Shaping a nanobody against a bacterial nucleotidyl transferase domain

A tryptophan, the only one in the target's sequence, sits in a loop at the binding site, alongside helices and nonpolar strand residues. The target is a bacterial polymerase nucleotidyl transferase domain-containing protein, and the binder is a nanobody.

Target sequence: MPPLAEPIPAGRDSRTARVPAIEAAMIREVTGRLVAALAPERVLLFGSYAWGSPDADSDLDLYLIVADDAEPAHRIARRGHLALRGLKVPVDLIVRTHSESARNALAVSSLDYEVLQRGVPLYG

Starting nanobody: QVQLVESGGGLVQPRGSLRLSCAASGFTISEGAMSWYRQAPGKEREMVSTILTRYDIPNYSDSVKGRFTISRDNAKNTVYLHMNSLKPEDTAVYYCNAQRKHGSPWGQGTQVTVSS

Folding the sequences together gives this model.
Amino acid sequence: MPPLAEPIPAGRDSRTARVPAIEAAMIREVTGRLVAALAPERVLLFGSYAWGSPDADSDLDLYLIVADDAEPAHRIARRGHLALRGLKVPVDLIVRTHSESARNALAVSSLDYEVLQRGVPLYG
Amino acid sequence: QVQLVESGGGLVQPRGSLRLSCAASGFTISEGAMSWYRQAPGKEREMVSTILTRYDIPNYSDSVKGRFTISRDNAKNTVYLHMNSLKPEDTAVYYCNAQRKHGSPWGQGTQVTVSS
């Protein structure tokens, strides 16, 4: 049975956890730290923060394109998580080299294709 | 029926200004992202600016940073591209695009021509 009551001004709890868990300023801070630490060519946002209705359990989903001669992707992802320490922000980092991203996106059912087509550019 | 309609293009002198508009119908711009792209003759379509409308986070290509500003008016369901300090290199068809859960519609485009 859906509630009949209108919003309750007093006693309202952390319904703002859906938005304040990751606010606009935090998205900019995460992006800035990743750019400074990793020097990516591009940073793209996807998932619920890009196209949906994020809640308190939602990750900030980021897709990073780095130069082909960059270090191995797992090392880049580790440095990214280290750069975000202290922010208390659930972030899901996907790291691709430029060629890897282009190659994977040839499959139209891939996440890479979807992100390159519909991802929200935050940097680059 | 989901639709984007661009307007405001035209012929402008170098160092001039122009404001493009993109009116959305069939969906609400506040639930996703809105982008401007452009395509000059003989070139691939390129991103100019994007705004993540829920969070009011703009992004710009390096070629337009400091000269162009993206903004939105949720009440009019419209996004704008304010173009200042225009150069002949900005001559292109400008397209509006929405990134949304149920597809990514494109507008028909509006021509911007900066006289040389």

Numbering runs sequentially along each chain and follows no antibody scheme. All structures are predicted, and every effect comes from comparing modelled interfaces, with nothing measured.

The target's tryptophan is Trp51. At the start, the binder's CDR2 loop lies against target Ala24, Ile27, Leu45 and Tyr49, while CDR3 meets Arg118. Several parts of the binder converge on the target strand carrying Val120 and Pro121.

The first mutant changes binder alanine 33 to proline, which, per the model, probably impairs recognition of the target severely. Ala33, in CDR1, rests against target Val120, whereas the mutant has no reliable docked position. Proline adds bulk and restricts the backbone, and either may disturb a close fit.

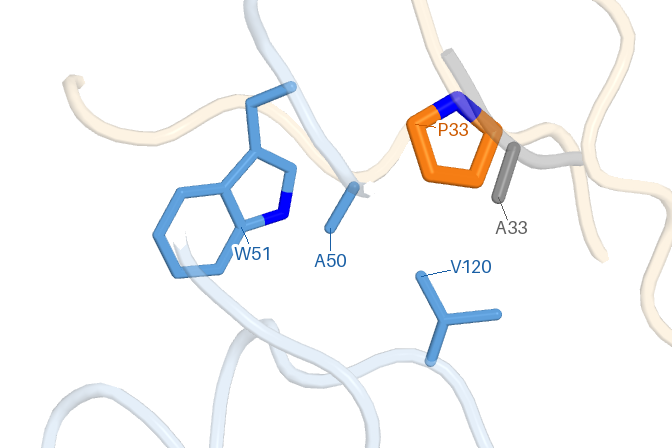
Alanine 33 to proline near target Trp51 and Val120, with the old side chain gray, the new one orange and target residues blue. In every panel, a dashed line is a polar contact in that particular model; only those that persist from model to model count as bonds in the text.

After glutamine 99 to arginine and lysine 101 to glutamate, both in CDR3, the binder is predicted to gain affinity over the starting design. Gln99 lies against target Arg118 and Val120; the longer Arg99 hydrogen bonds to the backbone of Leu116, Gln117 and Gly119. Lys101 only grazes target Trp51 and Arg118, while Glu101 packs against Trp51 and bonds to Arg118 through its own backbone. Either substitution could be responsible, and both are carried forward.

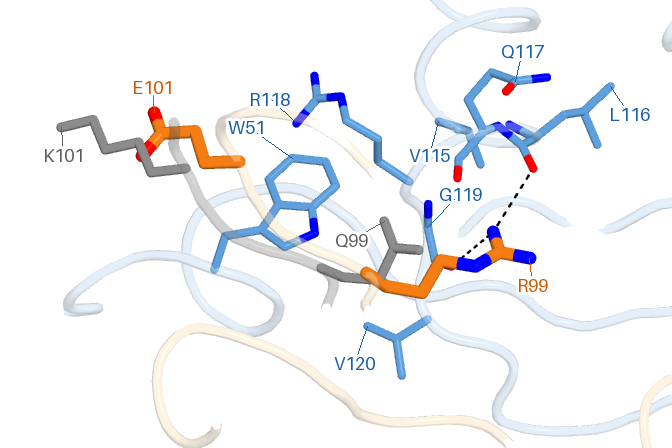
Glutamine 99 to arginine and lysine 101 to glutamate, with target Trp51 and Val115 through Val120.

The predicted outcome of threonine 50 to isoleucine, in CDR2, is a gain in binding. Thr50 touches target Pro121, and Ile50 covers Val120 as well, plausibly because a larger hydrocarbon side chain suits this nonpolar strand. Elsewhere, binder Glu101 gains a backbone-to-backbone hydrogen bond with Trp51, Asn59 shifts its packing from Leu122 to Pro121, and Arg99 loses its bond to Leu116 and its packing on Gln117. Ile50 is kept.

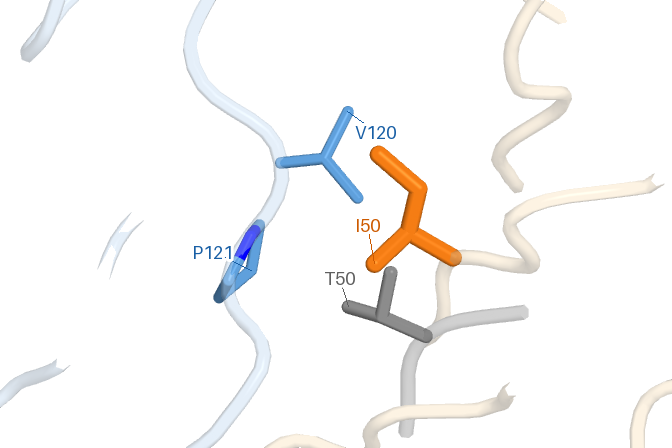
Threonine 50 to isoleucine beside target Val120 and Pro121.

With aspartate 56 to isoleucine and glutamate 101 to serine, the binder is expected to grip the target far worse than the best design so far. Asp56 bonds to target Arg28 and Glu101 to Trp51, but the mutant finds no dependable placement. Both bonds use the binder's backbone, so the contacts alone do not explain the loss.

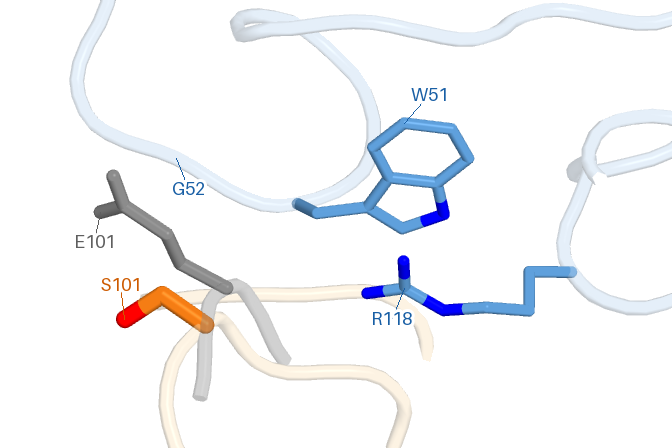
Glutamate 101 to serine, overlaid on the earlier design's pose, with target Trp51, Gly52 and Arg118.

Per the model, glutamate 31 to glutamine probably leaves recognition intact. This CDR1 residue brushes target Trp51 and Gly52 in either form, and glutamine also grazes Ser53. Binder Glu101 regains its backbone bond to Arg118. The charge at position 31 seems to matter little, and Glu31 stays.

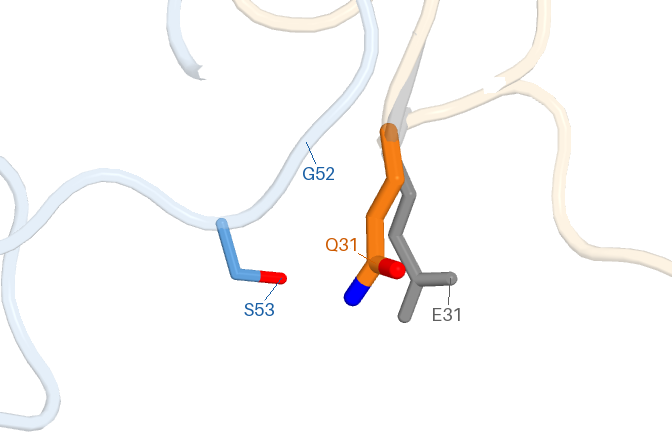
Glutamate 31 to glutamine near target Gly52 and Ser53.

After glycine 32 to tryptophan and isoleucine 57 to phenylalanine, the binder shows a large predicted loss in affinity. Gly32 lightly touches target Ala50 and Trp51, and Ile57 fits against the helix bearing Ala24, Ile27 and Arg28. The mutant cannot be placed with confidence. Either aromatic ring might crowd the interface.

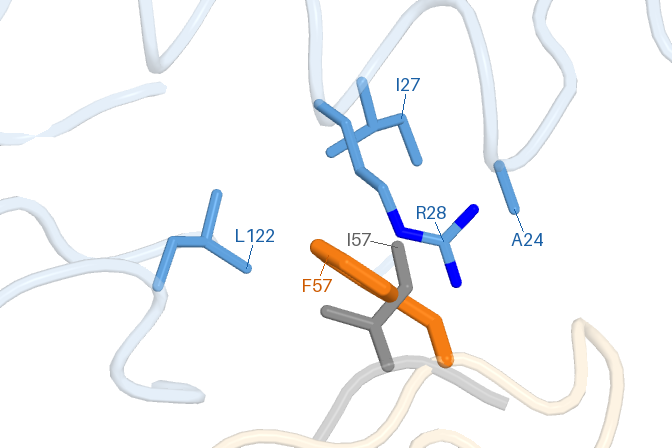
Isoleucine 57 to phenylalanine among target Ala24, Ile27, Arg28 and Leu122.

The computed outcome of leucine 52 to isoleucine is a steep loss of binding. Leu52, in CDR2, nestles among target Leu45, Ala50 and Val120, and with isoleucine no convincing complex forms. The two side chains are equally large and similarly nonpolar, so shape is the likely issue: isoleucine branches closer to the backbone.

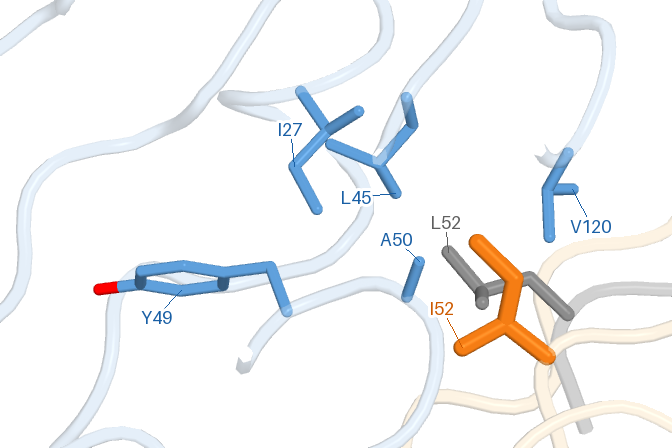
Leucine 52 to isoleucine with target Ile27, Leu45, Tyr49, Ala50 and Val120.

With alanine 33 to aspartate, the modelled binder grips the target much worse. The alanine's contact with target Val120 gives way to an uncertain docking. Burying a carboxylate against valine would be costly, and together with the proline result this suggests a position suited to something as small and plain as a methyl group.

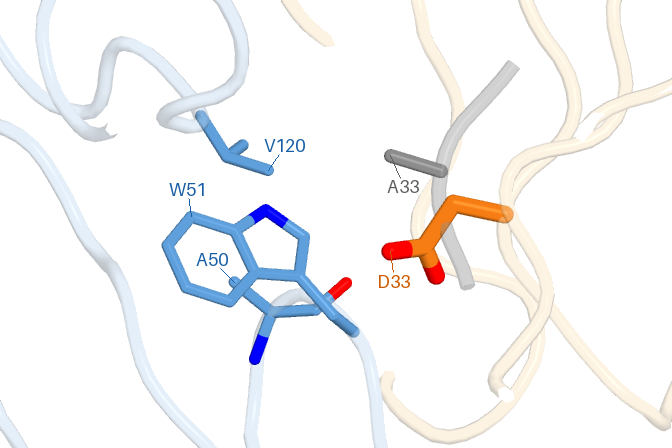
Alanine 33 to aspartate near target Ala50, Trp51 and Val120.

Per the model, arginine 99 to glutamate probably impairs recognition drastically. Binder Arg99 lies along target Arg118, while the mutant has no trustworthy pose. An acid might look like a natural partner for Arg118, but glutamate is shorter and cannot donate hydrogen bonds to the nearby backbone carbonyls, which may count for more.

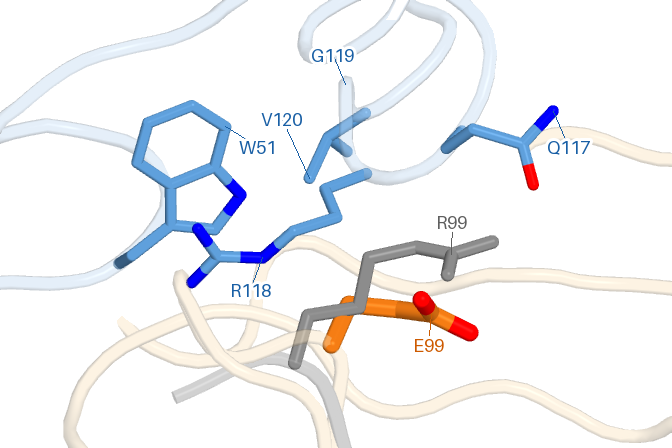
Arginine 99 to glutamate, overlaid on the earlier design's pose, with target Trp51 and Gln117 through Val120.

After leucine 52 to isoleucine and tyrosine 55 to valine, the binder's predicted affinity falls far below that of the best design so far. Leu52 meets target Leu45, Ala50 and Val120, and Tyr55 meets Ala24, Ile27 and Tyr49; the mutant's placement is unresolved. Ile52 alone already does this, so little can be learned about the valine.

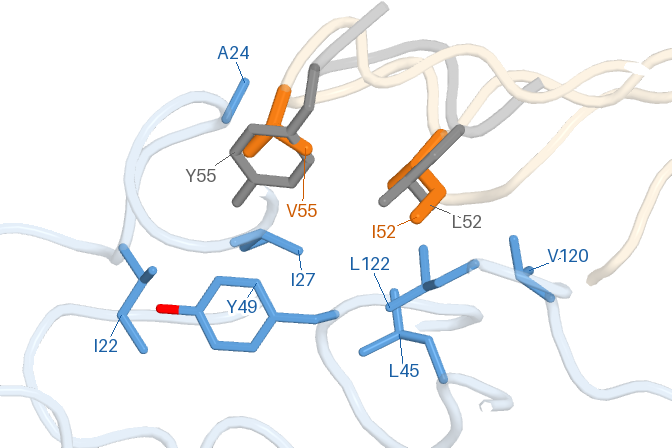
Leucine 52 to isoleucine and tyrosine 55 to valine, with target Ala24, Ile27, Leu45, Tyr49 and Val120.

The modelled outcome of glycine 103 to aspartate, in CDR3, is a gain in binding. Gly103 has no consistent contact, and Asp103 just reaches target Arg118. So light a touch does not fully explain the gain, though attraction between opposite charges or a less flexible loop could contribute. Asp103 joins the best design so far.

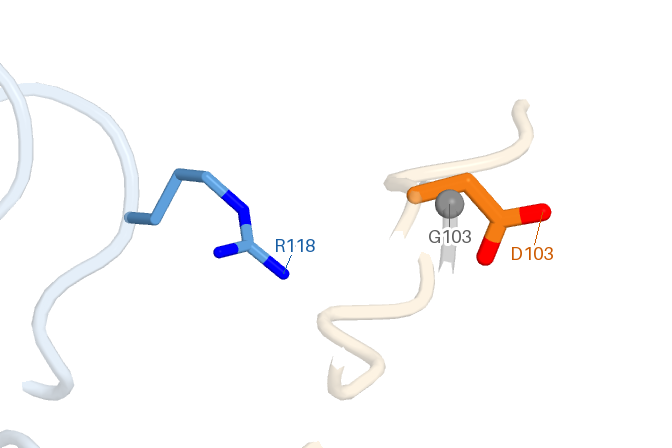
Glycine 103 to aspartate near target Arg118.

With glutamate 31 to aspartate and tyrosine 55 to phenylalanine, the binder is predicted to grip about the same. Position 31 still skims target Trp51 and Gly52. Phe55 keeps the tyrosine's packing on Ala24, Ile27 and Tyr49 but loses Pro20, and binder Asp103 adds a backbone bond to Arg118. The tyrosine's hydroxyl appears dispensable. Neither substitution is kept.

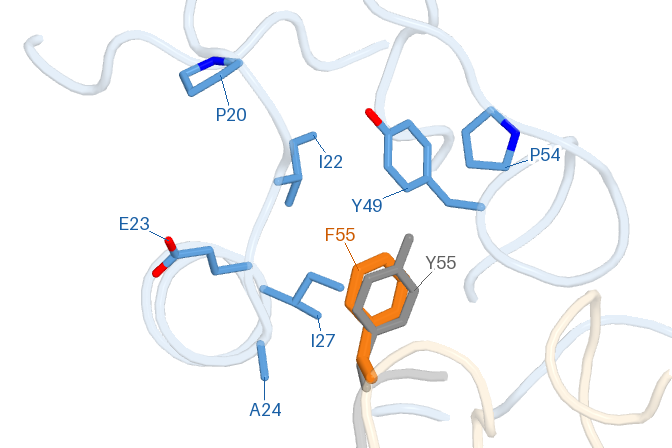
Tyrosine 55 to phenylalanine among target Pro20, Ala24, Ile27 and Tyr49.

Per the model, tyrosine 55 to phenylalanine with arginine 99 to glycine probably impairs recognition badly. In the best design so far, Arg99 packs against target Arg118 and bonds to the backbone of Gly119; the mutant does not dock reliably. Since Phe55 is tolerated in the previous mutant, removal of the arginine side chain is the likelier cause.

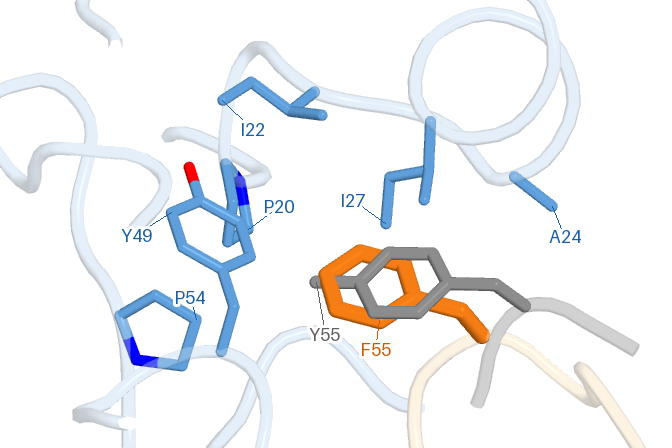
Tyrosine 55 to phenylalanine with target Pro20, Ile22, Ala24, Ile27 and Tyr49.

After arginine 54 to aspartate and glutamate 101 to methionine, the binder is expected to lose a great deal of affinity. Arg54 leans on target Pro20, and the backbone of Glu101 bonds to Trp51 and Arg118. No credible arrangement emerges for the mutant. Reversing the charge in CDR2 or removing it in CDR3 could be the cause, and this pair cannot separate them.

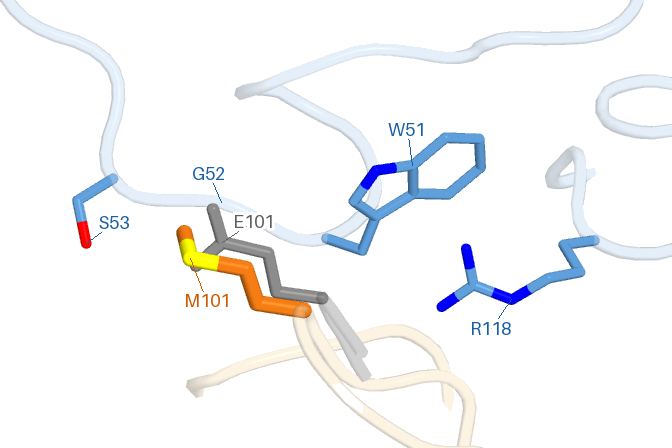
Glutamate 101 to methionine, overlaid on the earlier design's pose, with target Trp51, Gly52, Ser53 and Arg118.

The predicted outcome of glycine 32 to methionine and asparagine 59 to threonine is a large loss of binding. Met32 still grazes target Ala50 but no longer Trp51. Thr59 keeps the packing on Pro121 and adds a hydrogen bond to its backbone. However, binder Met47 loses Pro121, and Arg99 loses its bond to Gly119. The binder may be nudged out of position, though by which substitution is unclear.

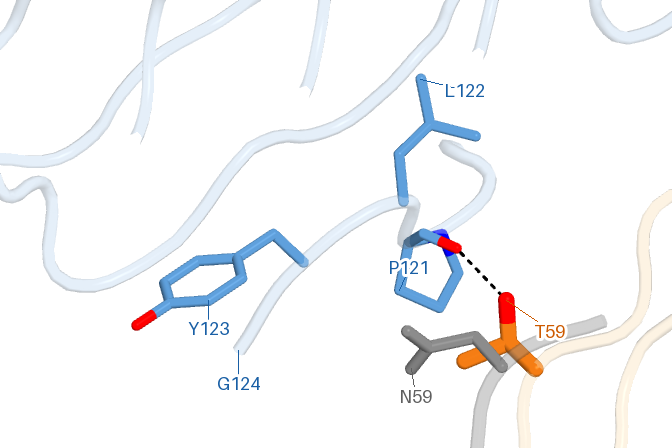
Asparagine 59 to threonine beside target Pro121 through Gly124.

With glutamate 31 to aspartate alone, the binder's computed grip is about the same. Both acids make only glancing contact with target Trp51 and Gly52, consistent with a peripheral position. Glu31 is retained.

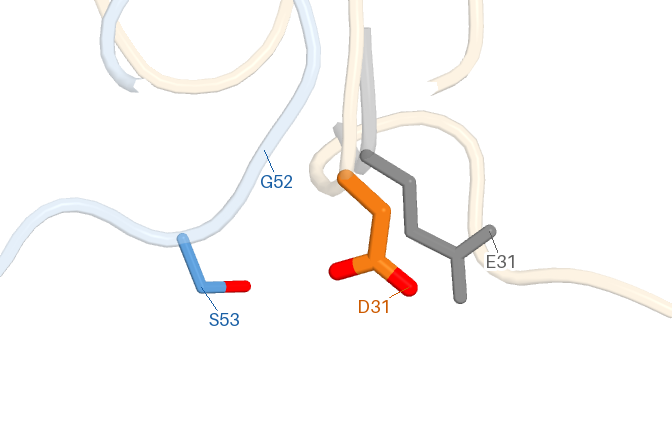
Glutamate 31 to aspartate near target Gly52 and Ser53.

Per the model, tyrosine 55 to glycine probably impairs recognition severely. Tyr55 spans target Pro20, Ala24, Ile27 and Tyr49, and without it the binder has no settled position. Glycine would leave this nonpolar patch uncovered and could loosen CDR2. Given the phenylalanine result, the ring seems to be the useful part.

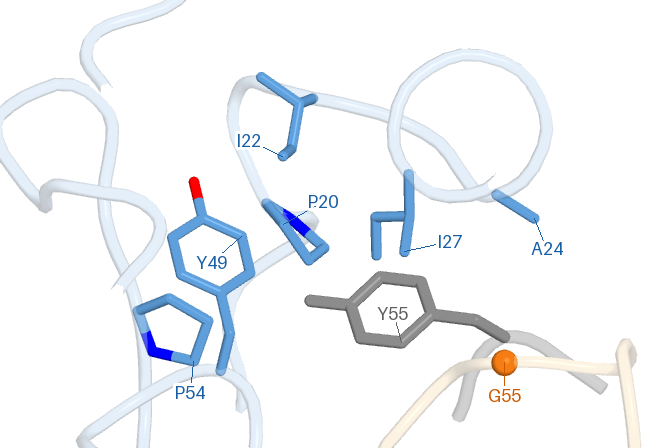
Tyrosine 55 to glycine, overlaid on the earlier design's pose, with target Pro20, Ala24, Ile27 and Tyr49.

After arginine 99 to glutamine, the binder shows a predicted loss in affinity relative to the best design so far. The restored Gln99 still packs against target Arg118 but lacks the bond to Gly119, and a new bond from binder Asn59 to the backbone of Pro121 does not compensate. This isolates a benefit of Arg99, probably from its reach and its hydrogen bond donors.

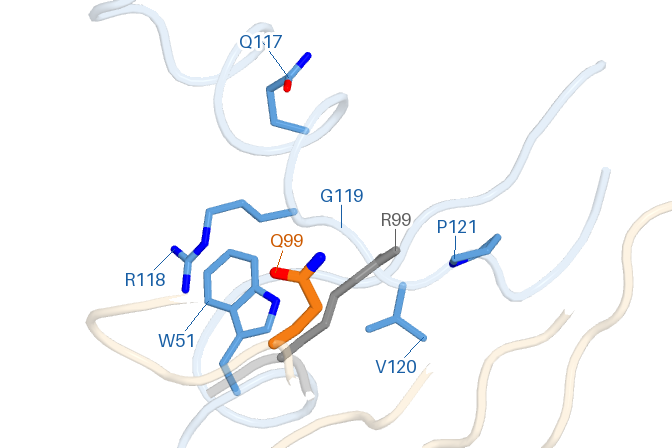
Arginine 99 to glutamine with target Trp51 and Gln117 through Pro121.

The expected outcome of tyrosine 55 to glycine with arginine 99 to glutamine is a heavy loss of binding. The mutant gives up both the ring against target Ile27 and Tyr49 and the side chain that reaches Gly119, and its docking is uncertain. This agrees with the effect of each substitution alone.

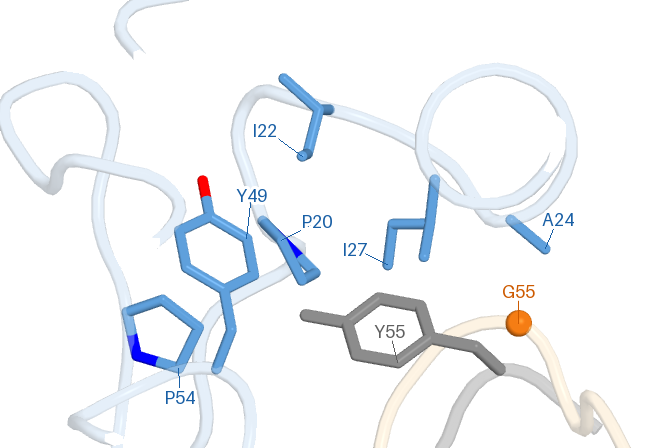
Tyrosine 55 to glycine, overlaid on the earlier design's pose, with target Ile22, Ala24, Ile27 and Tyr49.

The best design overall carries threonine 50 to isoleucine, glutamine 99 to arginine, lysine 101 to glutamate and glycine 103 to aspartate. It is predicted to bind far better than the start, with moderate confidence in the modelled interface.

Final nanobody: QVQLVESGGGLVQPRGSLRLSCAASGFTISEGAMSWYRQAPGKEREMVSIILTRYDIPNYSDSVKGRFTISRDNAKNTVYLHMNSLKPEDTAVYYCNARREHDSPWGQGTQVTVSS

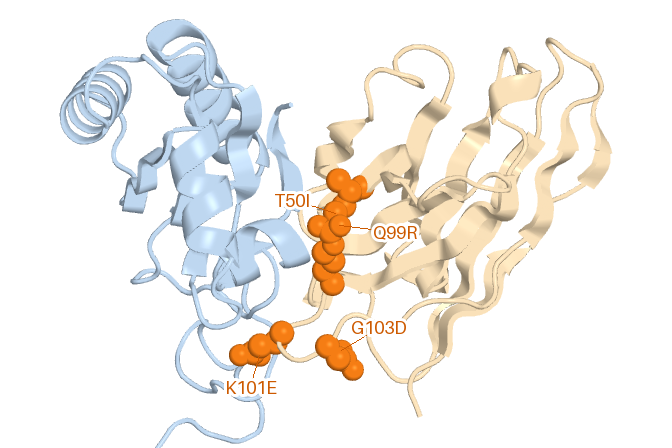
The final complex, with the target pale blue, the binder pale orange and side chains that differ from the start as orange spheres.

Against this target, the predictions favor closely fitted nonpolar side chains: alanine at binder position 33 against Val120, isoleucine at 50 over Val120 and Pro121, leucine at 52 among Leu45, Ala50 and Val120, and an aromatic ring at 55 against Ala24, Ile27 and Tyr49. In CDR3 they favor arginine at 99, reaching the target backbone at Gly119, and aspartate at 103 near Arg118. Binder Glu101 bonds to Trp51 and Arg118 through its backbone, though its side chain is never tested alone. Position 31 accepts glutamate, aspartate or glutamine.

The predictions argue against proline or aspartate at binder position 33, isoleucine at 52, losing the ring at 55, and shortening or reversing the charge of Arg99. Bulky replacements for Gly32 also deserve caution, although they appear only in paired substitutions.